# Shaping a minibinder against janus-B

The starting design is a helical minibinder of 92 residues that rests its second and third helices on the target, sex-regulated protein janus-B.

Target sequence: MASLSTIKDVDIDPSGVFKYILIEATDKATRESKMIVRGYGKCPYHADILDSVKEKETKDSKFKCVGGGRINHDNDNKKILVYGYSVGYGKADHQITVDILKKDYPEYKIEFSDEGY

Starting binder sequence: SKEELFAGIRAIAAELASQFLRDLGRDNPFSEEQMAQARARVEEYKEGYVRSLQKQYGNLSVLSRAEVLSLVRGEVADSLKVMRAQIEAEFN

Predicted starting complex, target first:
Amino acid sequence: MASLSTIKDVDIDPSGVFKYILIEATDKATRESKMIVRGYGKCPYHADILDSVKEKETKDSKFKCVGGGRINHDNDNKKILVYGYSVGYGKADHQITVDILKKDYPEYKIEFSDEGY
Amino acid sequence: SKEELFAGIRAIAAELASQFLRDLGRDNPFSEEQMAQARARVEEYKEGYVRSLQKQYGNLSVLSRAEVLSLVRGEVADSLKVMRAQIEAEFN
Repeated sequence: MASLSTIKDVDIDPSGVFKYILIEATDKATRESKMIVRGYGKCPYHADILDSVKEKETKDSKFKCVGGGRINHDNDNKKILVYGYSVGYGKADHQITVDILKKDYPEYKIEFSDEGY
Repeated sequence: SKEELFAGIRAIAAELASQFLRDLGRDNPFSEEQMAQARARVEEYKEGYVRSLQKQYGNLSVLSRAEVLSLVRGEVADSLKVMRAQIEAEFN
């Protein structure tokens, strides 16, 4: 519980179009888990995002990528679109991602599309 | 085989990269130096993309070759579309 609470639910670039992954974070001691969202324009490949998370986050948790895609973060119009997939990790369940994002961006229009790359 | 799959992936990435650079240069008044920078950026992307997928071969081997190549074409095409927008914003 303590180690999961130190891990942000969402960490994404403040604007732009970038790759993202949906991650299952599991506390090694309690075996409790939660889904977290990560995406950065500086990481042109989905695998680099996971590597960054594993390097930056606590060793008290395990991180498993459960799918990927892209995020279009339109900060100016307070809109986020979640779409696409990762060839290596598969398509994330974007509904889960949207539900998580809504908690951090309560005044945004947040949608997903099953189309796109 | 693994070798055949990655030869196909490289061929698709090369095809899309070549088309991207032709379209970029046709549609923009970029200098030879700017086009050289764009070419270098595309090559770096291609090399990293292939390396990234090589690390994930176990995930790919459970899919048919046709499925993987189709997915790669879509993912690379969209990544180059994003790159084009970035380059045009930076160079203009």

Helix 2 runs past the target's Tyr45 and along the loop carrying Val87, Gly88 and Tyr89. Helix 3 meets that loop too, and reaches the target's Lys19, His46, Arg70 and Tyr117. Every structure and binding effect here is computed, not measured. Each candidate alters the binder and is compared with the reference, the best design so far.

## Helix 3 and the basic patch

The binder's Ser79 hydrogen bonds to the target's Arg70. Is S79G worth making? Probably not; binding is predicted to fall sharply. The candidate has no reliable docked position. Glycine removes the hydroxyl and tends to loosen a helix, and either effect could be responsible.

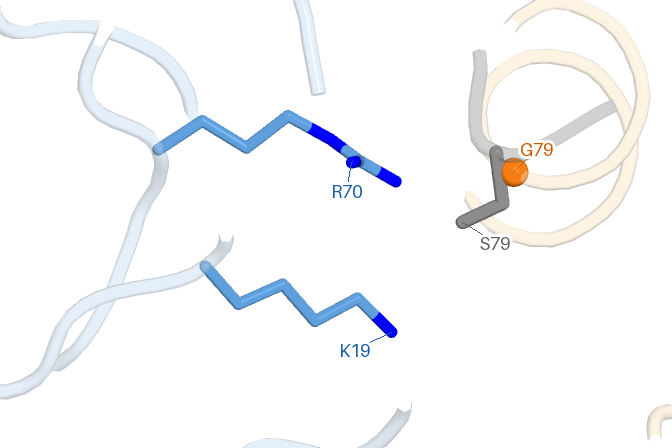
S79G beside the target's Lys19 and Arg70, with the old side chain gray, the new one orange and target residues blue. The close-ups each come from a single predicted structure, whose polar contacts are dashed; the description keeps to bonds found in a majority of the models.

Besides that serine's hydrogen bond, the binder has Leu53 against the target's Val87, and Gln56 against its Gly88 and Tyr89. Would it bind better or worse after L53F+Q56N+S79I? Much worse, by prediction, with no convincing placement. Isoleucine cannot hydrogen bond to arginine through its side chain, but the bulkier phenylalanine or shorter asparagine may matter as much.

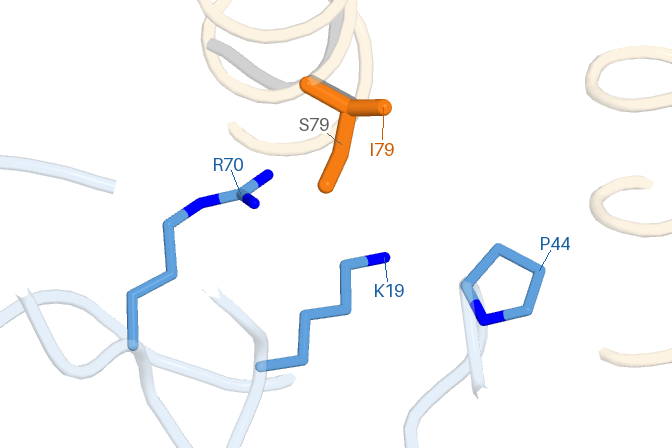
S79I, overlaid on the reference pose, near the target's Lys19, Pro44 and Arg70.

The binder's Gly48 grazes the target's Tyr45. Its Glu75 pairs with the target's Lys19, hydrogen bonds to His46 and lies against Val87, while its Asp78 pairs with Arg70 and touches Tyr117. Is the binder improved by G48A+E75S+D78E? It appears not; predicted binding worsens greatly, and the docking becomes uncertain. Serine lacks glutamate's charge and reach, a plausible cause, though the three changes cannot be separated.

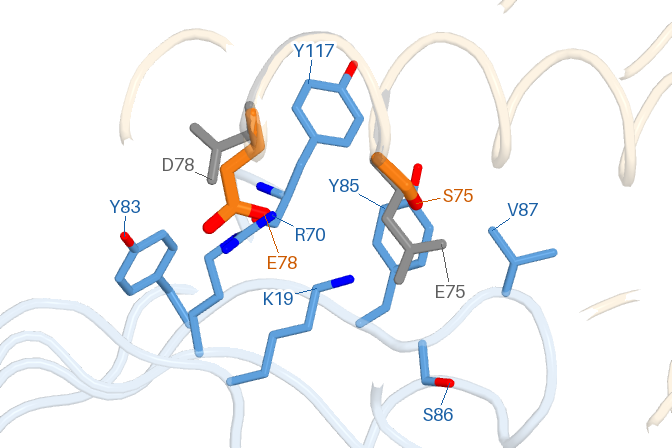
E75S+D78E, overlaid on the reference pose, among target residues including Lys19, Arg70, Val87 and Tyr117.

## Around the target's Tyr45 and Val87

The binder's Ser52 lies against the target's Tyr45, its Leu71 contacts Tyr85 through packing and a backbone hydrogen bond, and its Val72 meets Val87. Would S52Y+L71V+V72T hurt its grip? Yes, it is expected to weaken binding considerably. No clear complex emerges. Tyrosine may be too large here, while the other changes reduce nonpolar surface facing the target's loop.

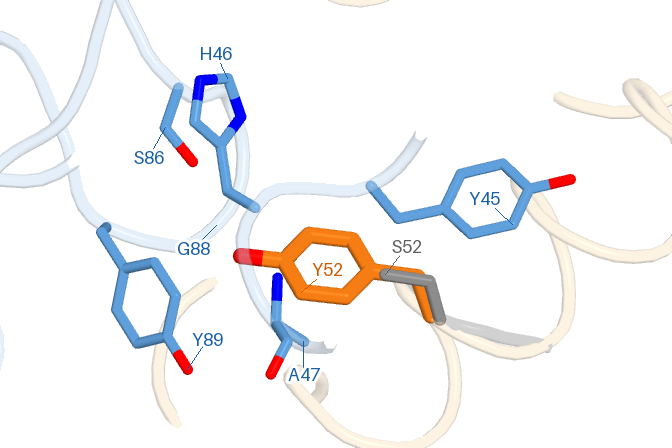
S52Y, overlaid on the reference pose, near target residues including Tyr45, His46 and Ala47.

Gly48 of the binder only brushes the target's Tyr45. Is G48R worth it? Probably not; a large loss of binding is predicted, and the binder finds no dependable position. A faint contact need not mean spare room: the helix may pass too close to the target to accommodate arginine.

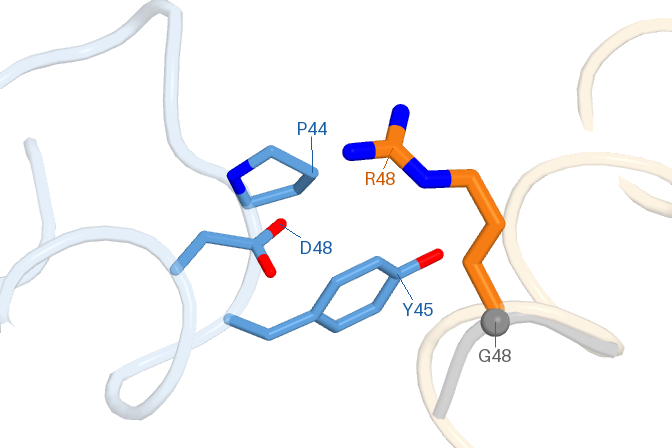
G48R, overlaid on the reference pose, beside the target's Pro44, Tyr45 and Asp48.

The binder's Gly48, Gln56 and Ser79 face the target's Tyr45, its Gly88 and Tyr89, and its Arg70, respectively. Would binding be better or worse after G48K+Q56Y+S79N? Far worse, the prediction says, and the arrangement is unresolved. Lysine may crowd position 48 as arginine seems to, although all three side chains grow.

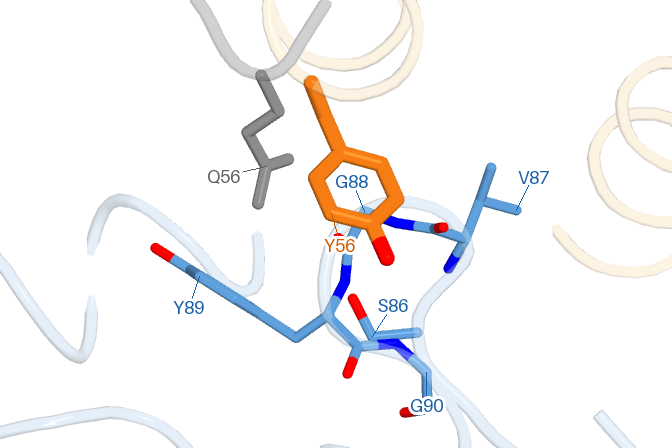
Q56Y, overlaid on the reference pose, along the target's loop from Ser86 to Gly90.

The binder's Tyr49 and Ser52 both press on the target's Tyr45, and its Ser79 bonds to Arg70. Does Y49H+S52D+S79Y improve it? Apparently not; modelled binding drops steeply, without a trustworthy pose. Histidine offers a smaller ring, aspartate brings a charge near the target's Asp48, and tyrosine adds bulk beside Arg70. Any of these could contribute.

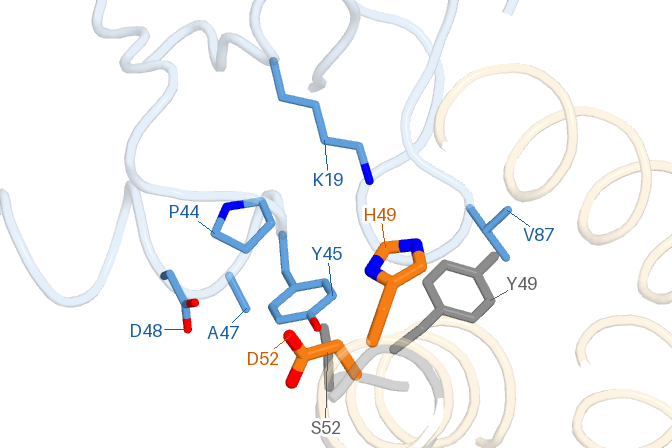
Y49H+S52D, overlaid on the reference pose, near target residues including Tyr45, Asp48 and Val87.

Would S52M alone, replacing the binder's small contact with the target's Tyr45, hurt its grip? Yes, weaker binding is predicted, though the loss is milder than the preceding ones. The placement is again uncertain. Together with the tyrosine and aspartate candidates, this suggests that the position suits something small and uncharged.

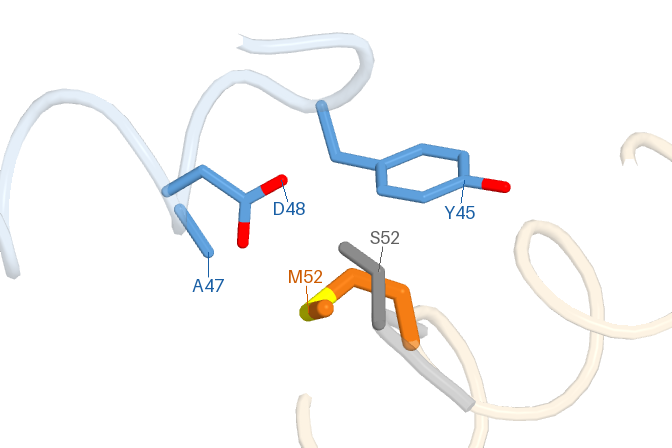
S52M beside the target's Tyr45, Ala47 and Asp48.

The binder has its own Tyr45, which touches the target's Tyr45 and makes a backbone hydrogen bond with it. The binder's Leu60 and Leu71 meet the target's Val87 and Tyr85, respectively. Is Y45R+L60I+L71I worthwhile? Probably not; binding is predicted to fall a long way, with no settled pose. Losing the aromatic contact could explain it, but both leucines change shape too.

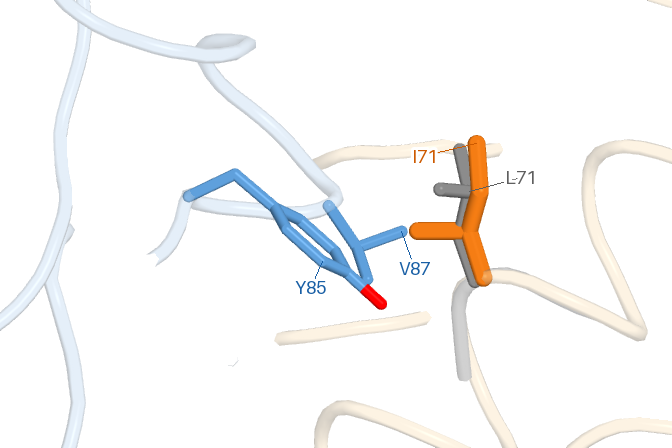
L71I, overlaid on the reference pose, beside the target's Tyr85 and Val87.

## The rim and the target's Arg70

The binder's Glu44 makes a backbone hydrogen bond with the target's Tyr45, its Gly74 skims Tyr85 and Tyr117, and its Lys81 has no lasting contact. Better or worse after E44A+G74S+K81R? Much better, by prediction, and this candidate becomes the reference.

Ala44 keeps the backbone bond and Ser74 remains marginal, while Arg81 forms a hydrogen bond to the target's Tyr83. The binder's Val82 now meets the target's Arg70, and its Glu75 gains contact with Tyr117 but loses the bond to His46. Arginine's reach may help secure helix 3, though no change is tested alone.

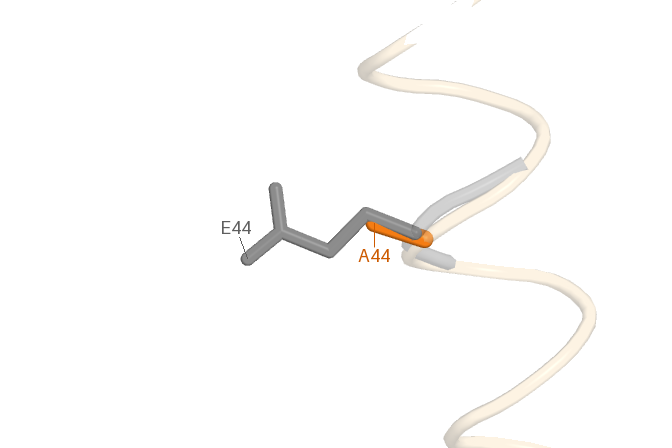
E44A on the binder, with no target residue close enough to be drawn.

The binder's Gly48 grazes the target's Tyr45, and its Leu60 and Leu71 lie on Val87 and Tyr85. Is it improved by G48Q+L60K+L71I? It appears not; predicted binding worsens severely and the docking is doubtful. Position 48 again gains bulk, and lysine puts a charge by the nonpolar Val87, so there are several possible causes.

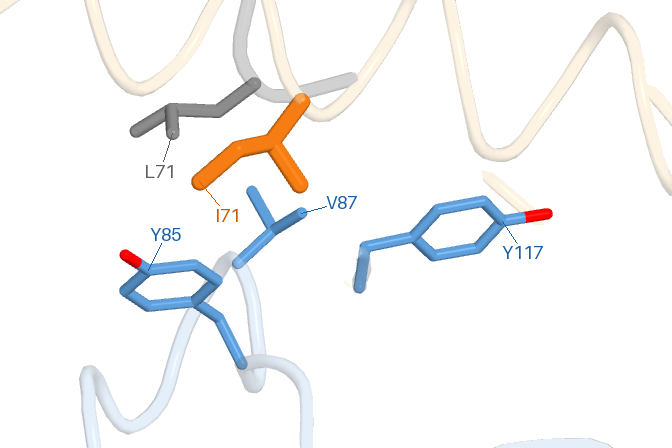
L71I beside the target's Tyr85, Val87 and Tyr117.

The binder's Ser79 still hydrogen bonds to the target's Arg70. Would S79D hurt its grip? No, it is expected to improve it, and the change joins the reference.

Asp79 forms salt bridges with both Lys19 and Arg70 of the target. A short acid between two bases probably does more than a hydroxyl can, and the glycine, isoleucine, asparagine and tyrosine tried earlier all lack that charge. The binder's backbone bond to the target's Tyr45 shifts from Ala44 to Tyr49, and its Glu75 bonds to the backbone of Val87. Its Arg81 also comes near the target's like-charged Arg70, a possible cost.

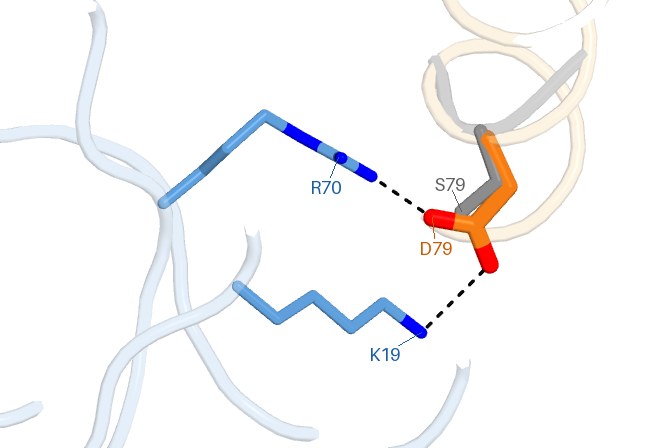
S79D with the target's Lys19 and Arg70.

The binder's Ala44 has only a faint contact with the target's Tyr45, as its Ser74 does with Tyr85 and Tyr117. Its Val82 rests on Val17 and Arg70. Is A44F+S74T+V82T worth it? Probably not; a large fall in binding is predicted.

Phe44 remains marginal and Thr74 sits more firmly on both tyrosines, but Thr82 leaves the target's Val17 and scarcely reaches Arg70. The binder also loses Arg81's bond to Tyr83, its approach to Arg70, and Tyr49's backbone bond. A polar residue at 82 may suit this spot poorly, or Thr74 may displace the helix.

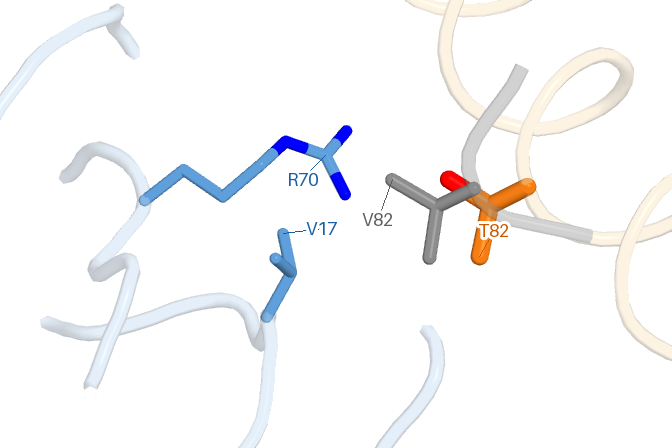
V82T beside the target's Val17 and Arg70.

The binder's Leu60 touches the target's Val87, its loop residue Leu63 has no steady partner, and its Ser74 skims Tyr85 and Tyr117. Would it bind better or worse after L60I+L63K+S74G? Better, according to the prediction, so all three carry forward.

Ile60 keeps the Val87 contact, Lys63 stays clear of the target, and the restored Gly74 remains marginal. The binder's Glu75 gains a backbone hydrogen bond with the target's Tyr85. Helix 3 may settle more snugly, but the contacts explain little. The earlier gain evidently need not depend on keeping Ser74.

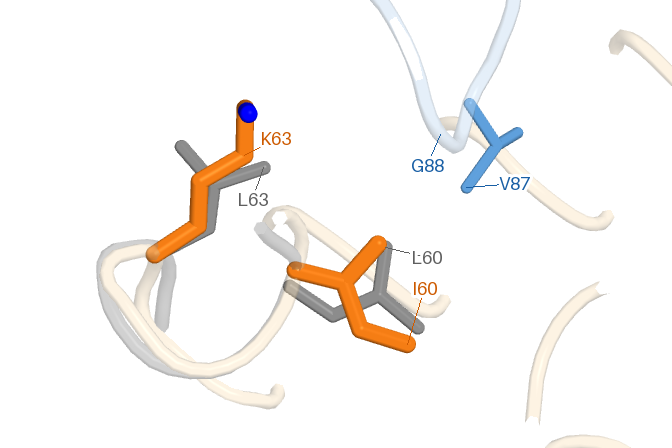
L60I+L63K with the target's Val87 and Gly88.

## The aromatic contacts

The binder's Tyr45 and Tyr49 each touch the target's Tyr45 and make a backbone hydrogen bond with it, while its Val72 meets Val87. Is the binder improved by Y45L+Y49R+V72I? It appears not; computed binding is far weaker, with no credible pose. Removing both rings probably disrupts the aromatic cluster, though isoleucine could also crowd the loop.

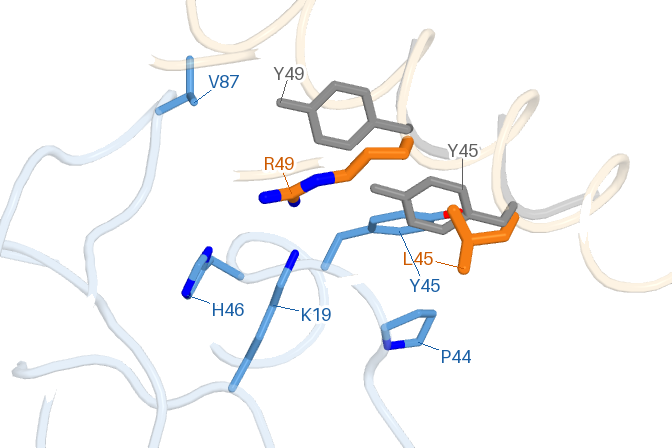
Y45L+Y49R, overlaid on the reference pose, near target residues including Lys19, Tyr45 and His46.

Would Y49R by itself, replacing just one of those rings against the target's Tyr45, hurt the grip? Yes, it is predicted to weaken binding greatly, again leaving the placement uncertain. This change is thus sufficient for a large loss. Arginine gives up the ring and brings positive charge near the target's Lys19; the earlier histidine candidate also fits a need for tyrosine's broad surface.

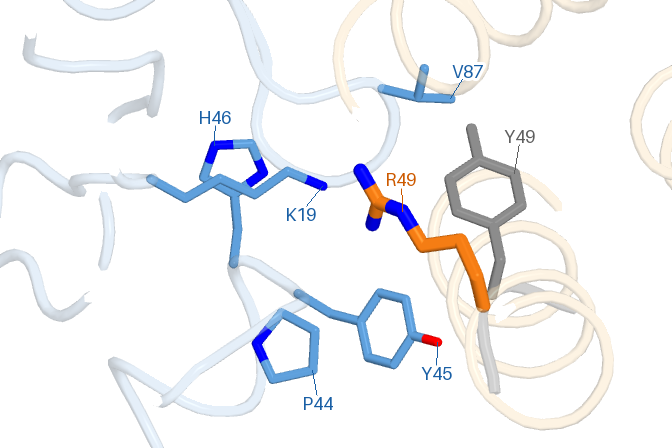
Y49R, overlaid on the reference pose, near target residues including Lys19, Tyr45 and Val87.

The binder's Glu15, on helix 1, makes no steady contact. Its Gln56 lies on the target's Gly88 and Tyr89, and its Asp78 pairs with Arg70 and touches Tyr117. Is E15I+Q56E+D78E worth making? Probably not; binding is predicted to fall.

Ile15 stays away from the target, and Glu56 adds a hydrogen bond to Tyr89. Glu78 touches the target's Arg70, Tyr83 and Tyr117 and bonds to Tyr83, but the salt bridge is gone. The binder's Arg81 loses Tyr83, and both it and Val82 part from Arg70. The longer acid may displace its neighbours, so new hydrogen bonds need not mean a gain.

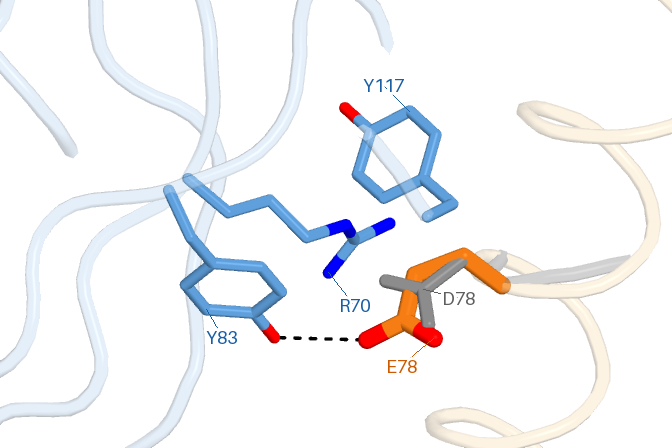
D78E with the target's Arg70, Tyr83 and Tyr117.

The binder's Gln56 meets the target's Gly88 and Tyr89, its Leu71 holds Tyr85, and its Arg81 bonds to Tyr83 close to Arg70. Better or worse after Q56M+L71I+R81K? Much worse, the prediction indicates.

Met56 and Ile71 preserve the old contacts, and Ile71 adds the target's Val87, but Lys81 has no steady partner. The binder's Glu75 trades its bond to the Val87 backbone for a salt bridge with Lys19. Losing the Tyr83 bond is a plausible cause, although every candidate containing L71I also fares badly.

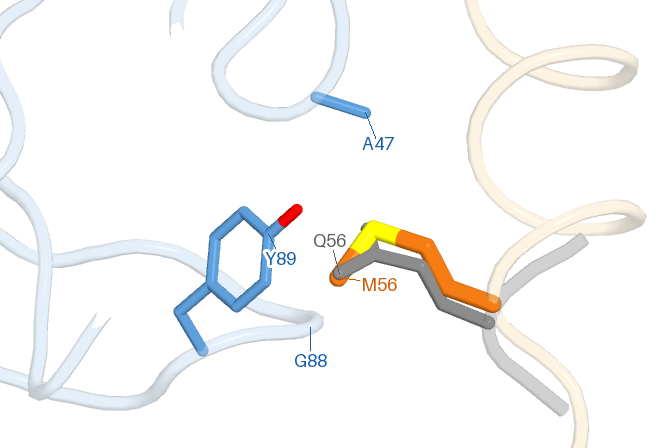
Q56M beside the target's Ala47, Gly88 and Tyr89.

## What janus-B wants from a binder

The best design carries E44A+L60I+L63K+S79D+K81R. It is predicted to bind far better than the start, and its interface is modelled with confidence.

Final binder sequence: SKEELFAGIRAIAAELASQFLRDLGRDNPFSEEQMAQARARVEAYKEGYVRSLQKQYGNISVKSRAEVLSLVRGEVADDLRVMRAQIEAEFN

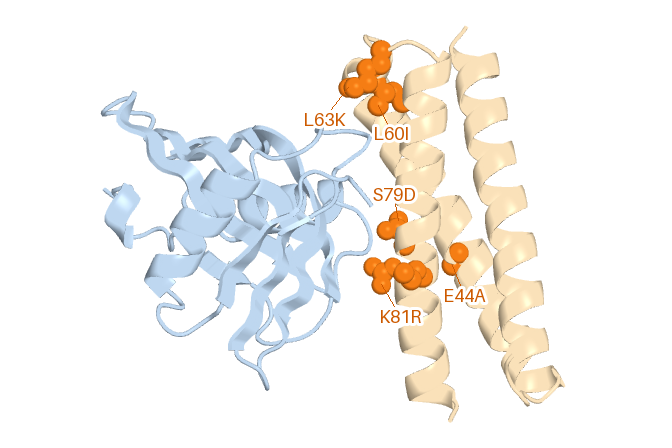
The final complex, with the target pale blue, the binder pale orange and side chains that differ from the start as orange spheres.

At the target's Lys19 and Arg70, the predictions favor short acids: Asp79 on the binder, the one gain traced to a single change, and Asp78 beside it. They also favor keeping the binder's Glu75, which reaches the target's His46, Tyr85, Val87 and Tyr117, along with Arg81 for Tyr83 and nonpolar Val82 for Val17 and Arg70.

Around the target's Tyr45, they favor aromatic rings at binder positions 45 and especially 49, with small residues at 48 and 52. Along the target's loop from Tyr85 to Tyr89, the favored design places nonpolar Leu53, Ile60, Leu71 and Val72, with Gln56 and Asn59 at the Gly88 end. Most of these preferences rest on combined changes or retained contacts. The clearest things to avoid for predicted binding are glycine at 79, arginine at 48 or 49, and methionine at 52.